The target is the Fe-S cluster assembly protein HesB from Actinomycetes.

Target sequence: MLQLTENATTIVRSISEQSQGAGLRLASNAEPDGALSAALVPTAEAEDQVIEQEGARVFLDQGAAAELDDKILDAGMDASGNVQFGISQQG

Starting minibinder sequence: SLHRRIPVPPLSEAARRVHAEMQRVVRDEVAASNDEDEVFRRVLARHGELIRENPSVSDADAANIKFLSVAQFVLLAKEKRRRRAQ

A model of the two together, with the target as the first chain:
């Protein structure tokens, strides 16, 4: 099951608290190397895996759920101050 | 292990300008106050004002700007707390 860092949890929770049912949706693309996209959505799609961690809601389509099962979602800022989301493995 | 970036959907030209202004707003508001609840409210209020002032920005772009602004706020506020604790 996908895990969230403290940063990712806090960010997603802040959005989820503003709208009941809202969360961050991660979806796989057709692109090679497991390309993913992220979007804020008002609710999960019917077939999504739903992960709730400390009030943060994350929704995964079937491809993302399979790919991210043993991964970690994190968030940070790059050197220019732009927000970045990223995926890493759990060791 | 691998680190993979997740792209945020691209913003229109008008939305990029609003986002740039929000980046400045968040930076300034976090710097000006340690009251994080007040800062968060001010950030959201300013976002609403800027969207109203820029009706060409789509609802989708407005939502993405808000998401990025909240993320920036969380990260800057955490860093500010970390520096003060050292």
């Amino acid at each position: 099951m996908l895990q969230l860092t403290e940063n990712a949890t806090t960010i997603v929770r802040s959005i989820s608290e503003q709208s009941q049912g809202a969360g961050l949706r991660l979806a796989s693309n057709a692109e090679p190397d497991g390309a993913l996209s992220a979007a804020l959505v008002p609710t999960a799609e019917a077939e999504d895996q739903v992960i709730e961690q400390e009030g943060a809601r994350v929704f995964l389509d079937q491809g993302a759920a399979a790919e991210l099962d043993d991964k970690i979602l994190d968030a940070g800022m790059d050197a220019s101050g732009n927000v970045q989301f990223g995926i890493s493995q759990q060791g | 292990s691998l680190h993979r970036r997740i792209p945020v959907p691209p913003l229109s030209e008008a939305a990029r300008r609003v986002h740039a202004e929000m980046q400045r707003v968040v930076r300034d508001e976090v710097a000006a106050s340690n009251d994080e609840d007040e800062v968060f409210r001010r950030v959201l209020a300013r976002h609403g004002e800027l969207i109203r002032e820029n009706p060409s920005v789509s609802d989708a772009d407005a939502a993405n700007i808000k998401f990025l602004s909240v993320a920036q706020f969380v990260l800057l506020a955490k860093e500010k707390r970390r520096r003060r604790a050292q």

All structures here, and all verdicts on whether a swap strengthens, weakens or maintains binding, are computed rather than measured.

What does Q23->H + Q72->M do to the starting binder?

Predicted binding is about the same, so the starting design remains the current lead. Binder Q23 hydrogen-bonds to target N82, while H23 bonds to the backbone of target G81 instead. Position 72 only grazes the target as either glutamine or methionine.

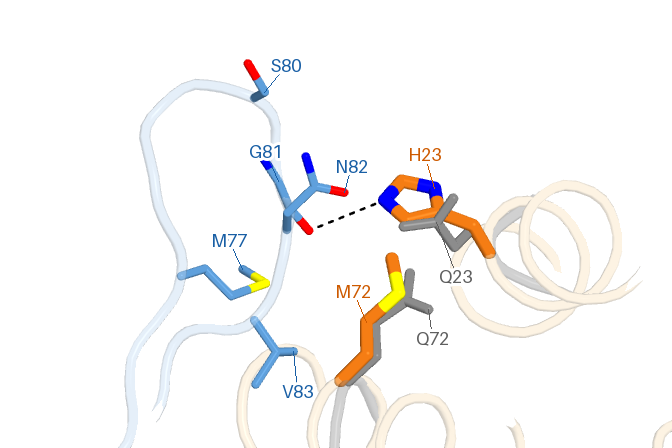
Q23->H + Q72->M, with old side chains in gray, new ones in orange and target residues, including M77, G81, N82 and V83, in blue. The close-ups each come from a single predicted structure, whose polar contacts are dashed; the text follows the consensus of the predictions, so the two can differ.

How does the binder fare with F40->N in its second helix?

Predicted binding holds steady, and the swap is not kept. F40 only brushes target Q18, and N40 has no lasting contact with the target, so the ring seems to add little to the interface. Elsewhere, binder I6 gains packing against target L26.

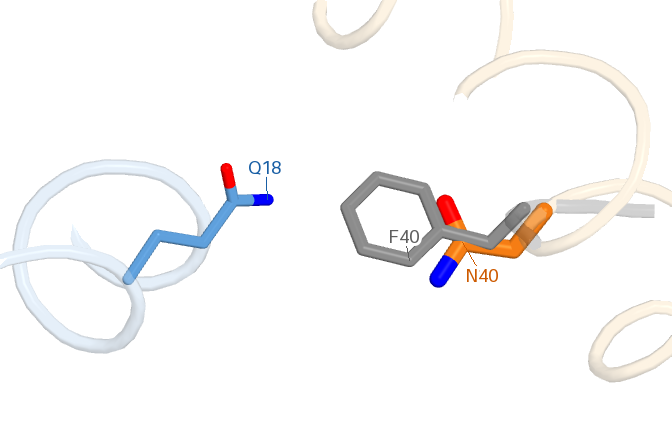
F40->N, shown with target Q18.

What follows from L2->Y + R5->L, near the binder's N-terminus?

This design is a better predicted binder and becomes the current lead. Both old residues only skim the target. Now Y2 hydrogen-bonds to target D74 and rests against D74 and G86, while L5, in the binder's strand, lies against target Q84. Binder R4 also gains a hydrogen bond to the backbone of target G34, and binder A71 meets target F85. A closer fit may explain the gain, but this design cannot separate the two swaps.

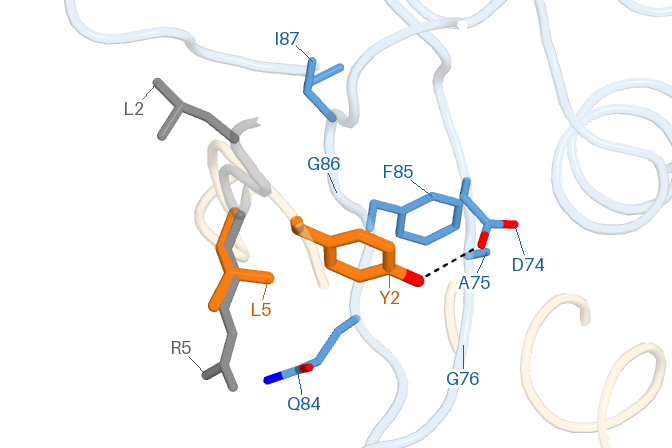
L2->Y + R5->L, with the old binder overlaid on the new pose near target D74, Q84 and G86.

Does A63->F, in the binder's third helix, make a difference?

It leaves predicted binding essentially unchanged, and the current lead stands. A63 scarcely reaches target L40, whereas F63 settles against it. A ring is a reasonable partner for leucine, but the added contact brings no evident benefit.

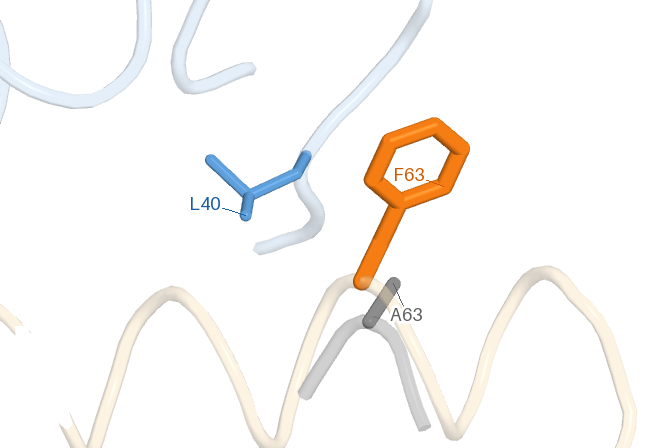
A63->F beside target L40.

What is the effect of K78->G, farther along that helix?

The design is a comparable predicted binder and is not adopted. K78 forms a salt bridge with target E6 and a hydrogen bond to target N7, and glycine loses both. Binder K66 gains a hydrogen bond to target Q18, which might compensate, or the lysine's bonds may simply be worth little in competition with water.

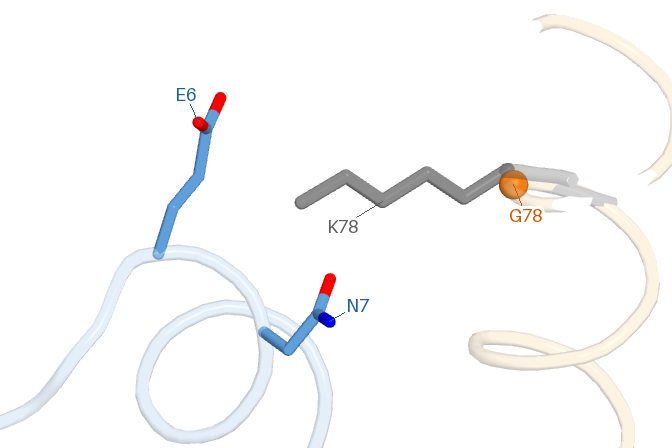
K78->G, shown with target E6 and N7.

How does Y2->L + Q23->K compare with the current lead?

The pair is predicted to impair binding and is dropped. L2 keeps the packing against target D74 and G86 but lacks the tyrosine's hydrogen bond to D74. K23, like Q23, hydrogen-bonds to target N82. The cost could come from leucine at position 2, the new positive charge at position 23, or both.

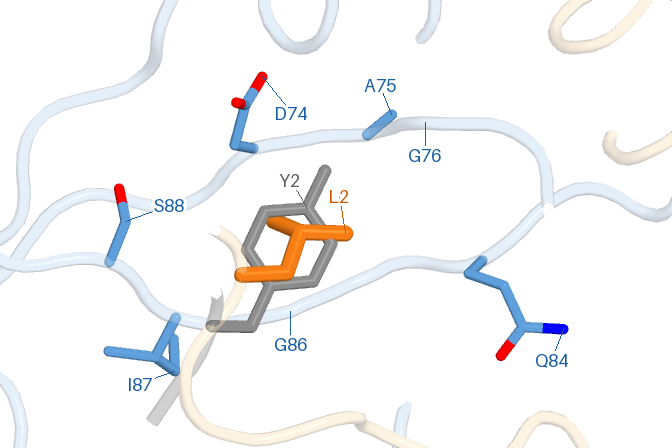
The Y2->L swap, with target residues including D74 and G86.

What happens with Y2->S alone?

Predicted binding is preserved, and the current lead keeps Y2. Serine gives up the hydrogen bond to target D74 and the packing on D74 and G86, and only grazes target I87 and S88. The tyrosine's contacts therefore look dispensable, so losing its hydrogen bond is unlikely to explain the previous result by itself.

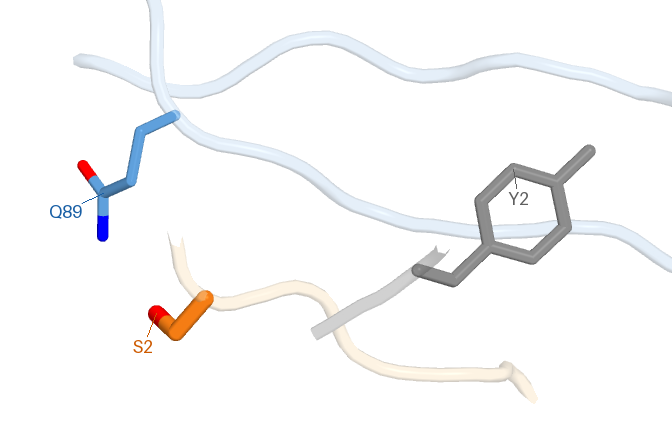
Y2->S near target Q89, with the old binder overlaid on the new pose.

What comes of A71->L in the binder's third helix?

The result is a far poorer predicted binder, and alanine stays. A71 nestles against target I11, V83 and F85. With leucine, the binder cannot be placed reliably on the target, so there are no new contacts to read. Probably this hydrophobic spot has room for a methyl group and little more.

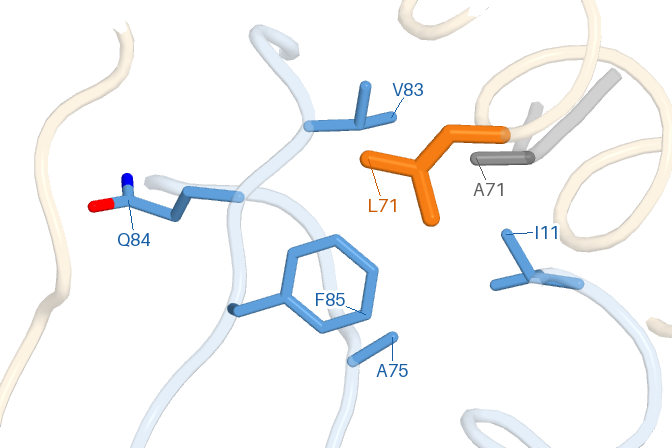
A71->L among target I11, V83 and F85.

Where does Y2->T leave the design?

It is level with the current lead in predicted binding and is not carried forward. Like serine, threonine trades the contacts with target D74 and G86 for a light touch on target I87 and S88. Binder A71 also loses its packing against target F85. Since small polar residues can replace Y2, the earlier gain may owe more to R5->L, although that swap is never tested alone.

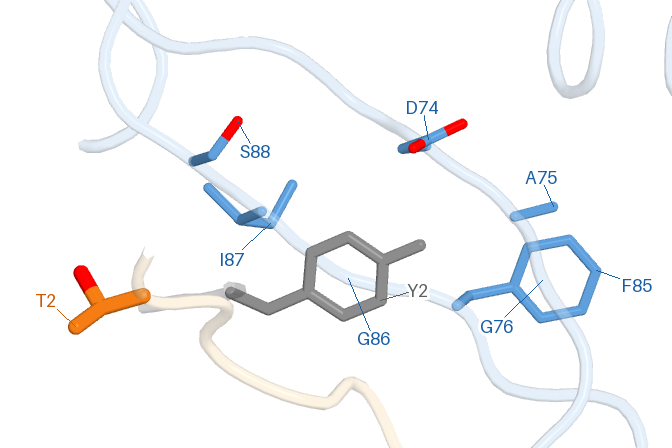
Y2->T, shown with target D74, G86, I87 and S88.

How does the binder respond to H3->Y in its strand?

No real change in binding is predicted, so H3 remains. Both residues form a backbone hydrogen bond with target I87. Histidine lies against target S88 and Q89, and tyrosine against target K71, I87 and S88. The shared backbone pairing may matter more here than the choice of ring.

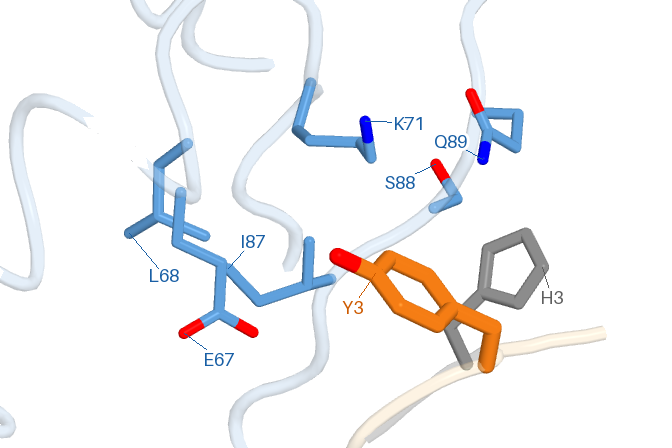
H3->Y near target K71, I87, S88 and Q89.

What does R4->I + A71->Y do?

It is predicted to impair binding severely, and neither swap is kept. In the current lead, R4 forms a salt bridge with target E67, leans on target L36 and hydrogen-bonds to the target backbone at G34 and I87. Binder A71 sits against target I11, V83 and F85. The new design yields no trustworthy model of the complex. Crowding at position 71 would agree with the A71->L result, so the separate cost of replacing R4 is unknown.

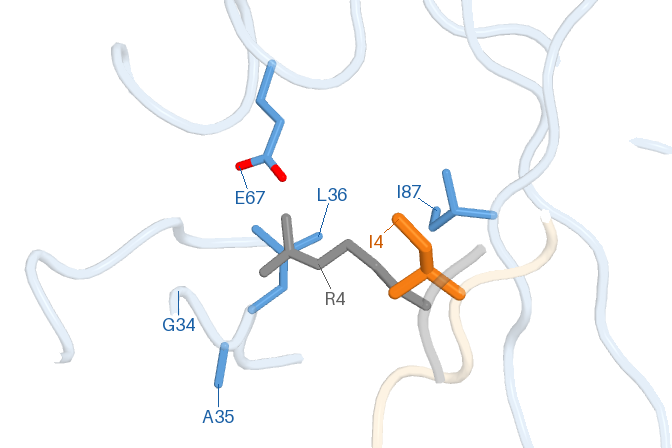
The R4->I swap, with target G34, L36, E67 and I87.

What about P7->L, in the loop after the binder's strand?

This swap is predicted to improve binding, and the design becomes the current lead. P7 makes only glancing contact with target L36, whereas L7 forms backbone hydrogen bonds with target L36 and A38. Proline has no amide hydrogen and restricts the chain's shape, so replacing it plausibly lets the two backbones pair. Elsewhere, binder R4, A63 and N64 gain packing against target G34, L40 and A39, respectively.

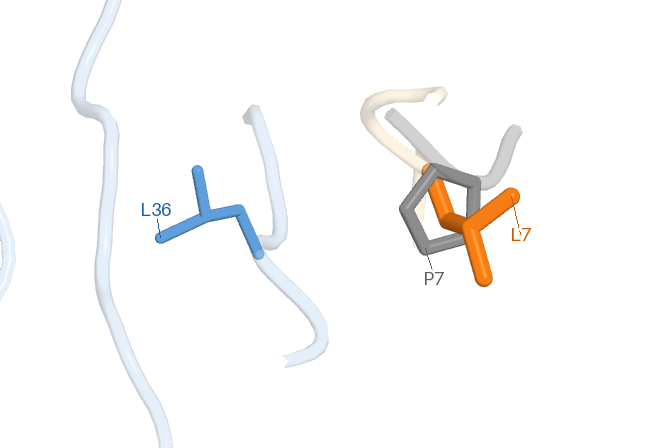
P7->L beside target L36.

How does F67->L, in the binder's third helix, turn out?

It gives a better predicted binder, which takes over as the current lead. F67 contacts target I11, I15, L24 and F85, and L67 keeps all but I11 while adding target A39. Binder L68 now meets target V83, while binder A71 loses target F85 and binder L75 loses target V83. The smaller side chain may let the helix seat more comfortably on this hydrophobic surface, though the contacts alone do not settle why.

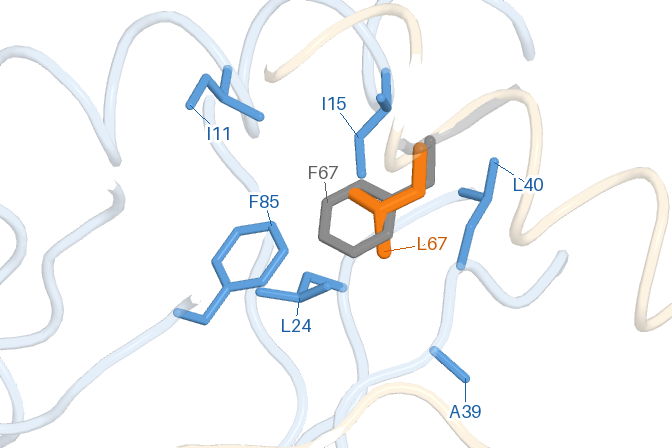
F67->L among target I11, I15, L24, A39 and F85.

Does I6->M, just past the binder's strand, change anything?

Predicted binding stays much the same, and I6 is retained. Methionine preserves the backbone hydrogen bond with target F85 and the packing against target L36, F85 and I87. It exchanges target L26, S37 and A38 for target L68. This site appears to accept either hydrophobic shape.

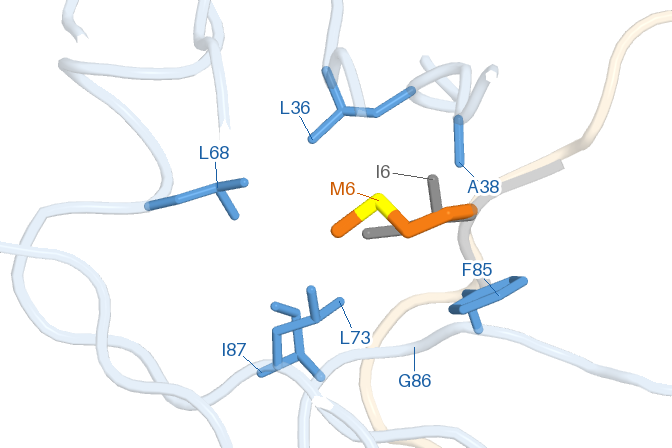
I6->M, shown with target L36, A38, L68, F85 and I87.

What is the result of L7->Y in the same loop?

The design is an equally good predicted binder, so the current lead keeps L7. Tyrosine retains the backbone hydrogen bonds with target L36 and A38, and adds a hydrogen bond to target N29 and packing against target L36 and S37. These extras bring no clear gain, which supports the idea that position 7 contributes mainly through its backbone.

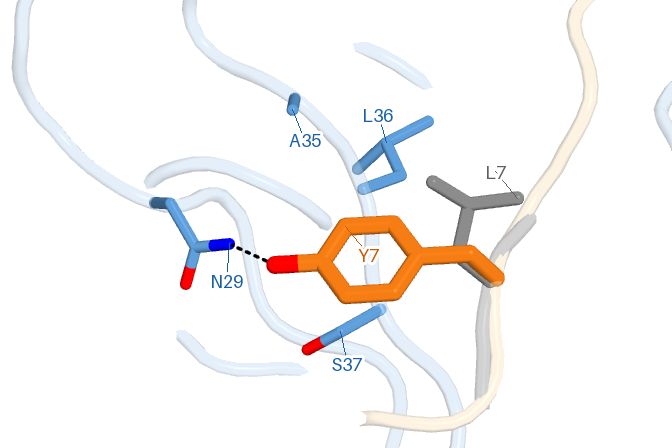
L7->Y near target N29, L36 and S37.

How does K78->L affect the binder?

It has little effect on predicted binding and is not taken up. Lysine's salt bridge to target E6 disappears, as do its hydrogen bond and packing with target N7, which leucine merely brushes. As with glycine, the result suggests that these polar contacts are optional.

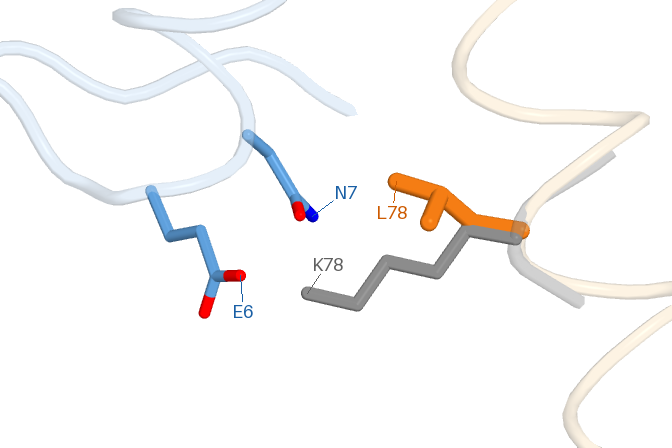
K78->L, shown with target E6 and N7.

The best design overall carries L2->Y + R5->L + P7->L + F67->L and is a far better predicted binder than the start.

Its sequence: SYHRLILVPPLSEAARRVHAEMQRVVRDEVAASNDEDEVFRRVLARHGELIRENPSVSDADAANIKLLSVAQFVLLAKEKRRRRAQ

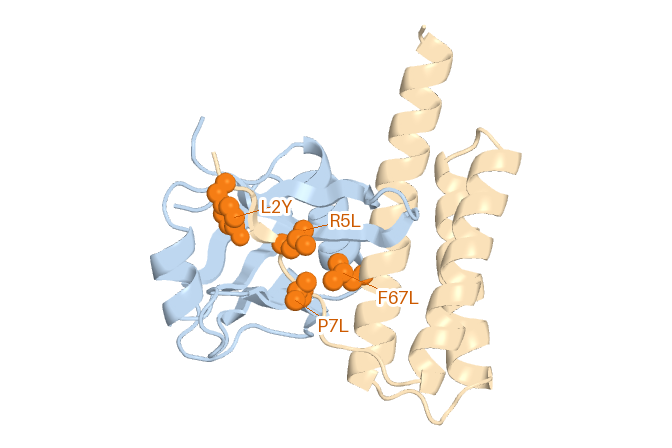
The whole final complex, with the target in pale blue, the binder in pale orange and side chains that differ from the start as orange spheres.

The predictions favor a binder that holds HesB with an extended N-terminal segment and a hydrophobic helix face. In the segment, binder positions 4, 6 and 7 pair with the target backbone at I87, F85, L36 and A38. Position 6 suits a hydrophobic residue such as isoleucine or methionine, and position 7 a residue with a free backbone amide, such as leucine or tyrosine. The best design also has R4 bridging to target E67 and L5 against target Q84, though neither is tested alone.

On the helix, binder L67, V70, A71, V74 and L75 cover the target surface around I11, I15, M77, V83 and F85. Fit seems to count for more than bulk, with leucine favored over phenylalanine at 67 and alanine favored at 71. Binder positions 2, 3, 40, 63 and 78 tolerate the single swaps tried. The predictions argue against proline at 7, the combination of leucine at 2 with lysine at 23 and, above all, a large side chain at 71.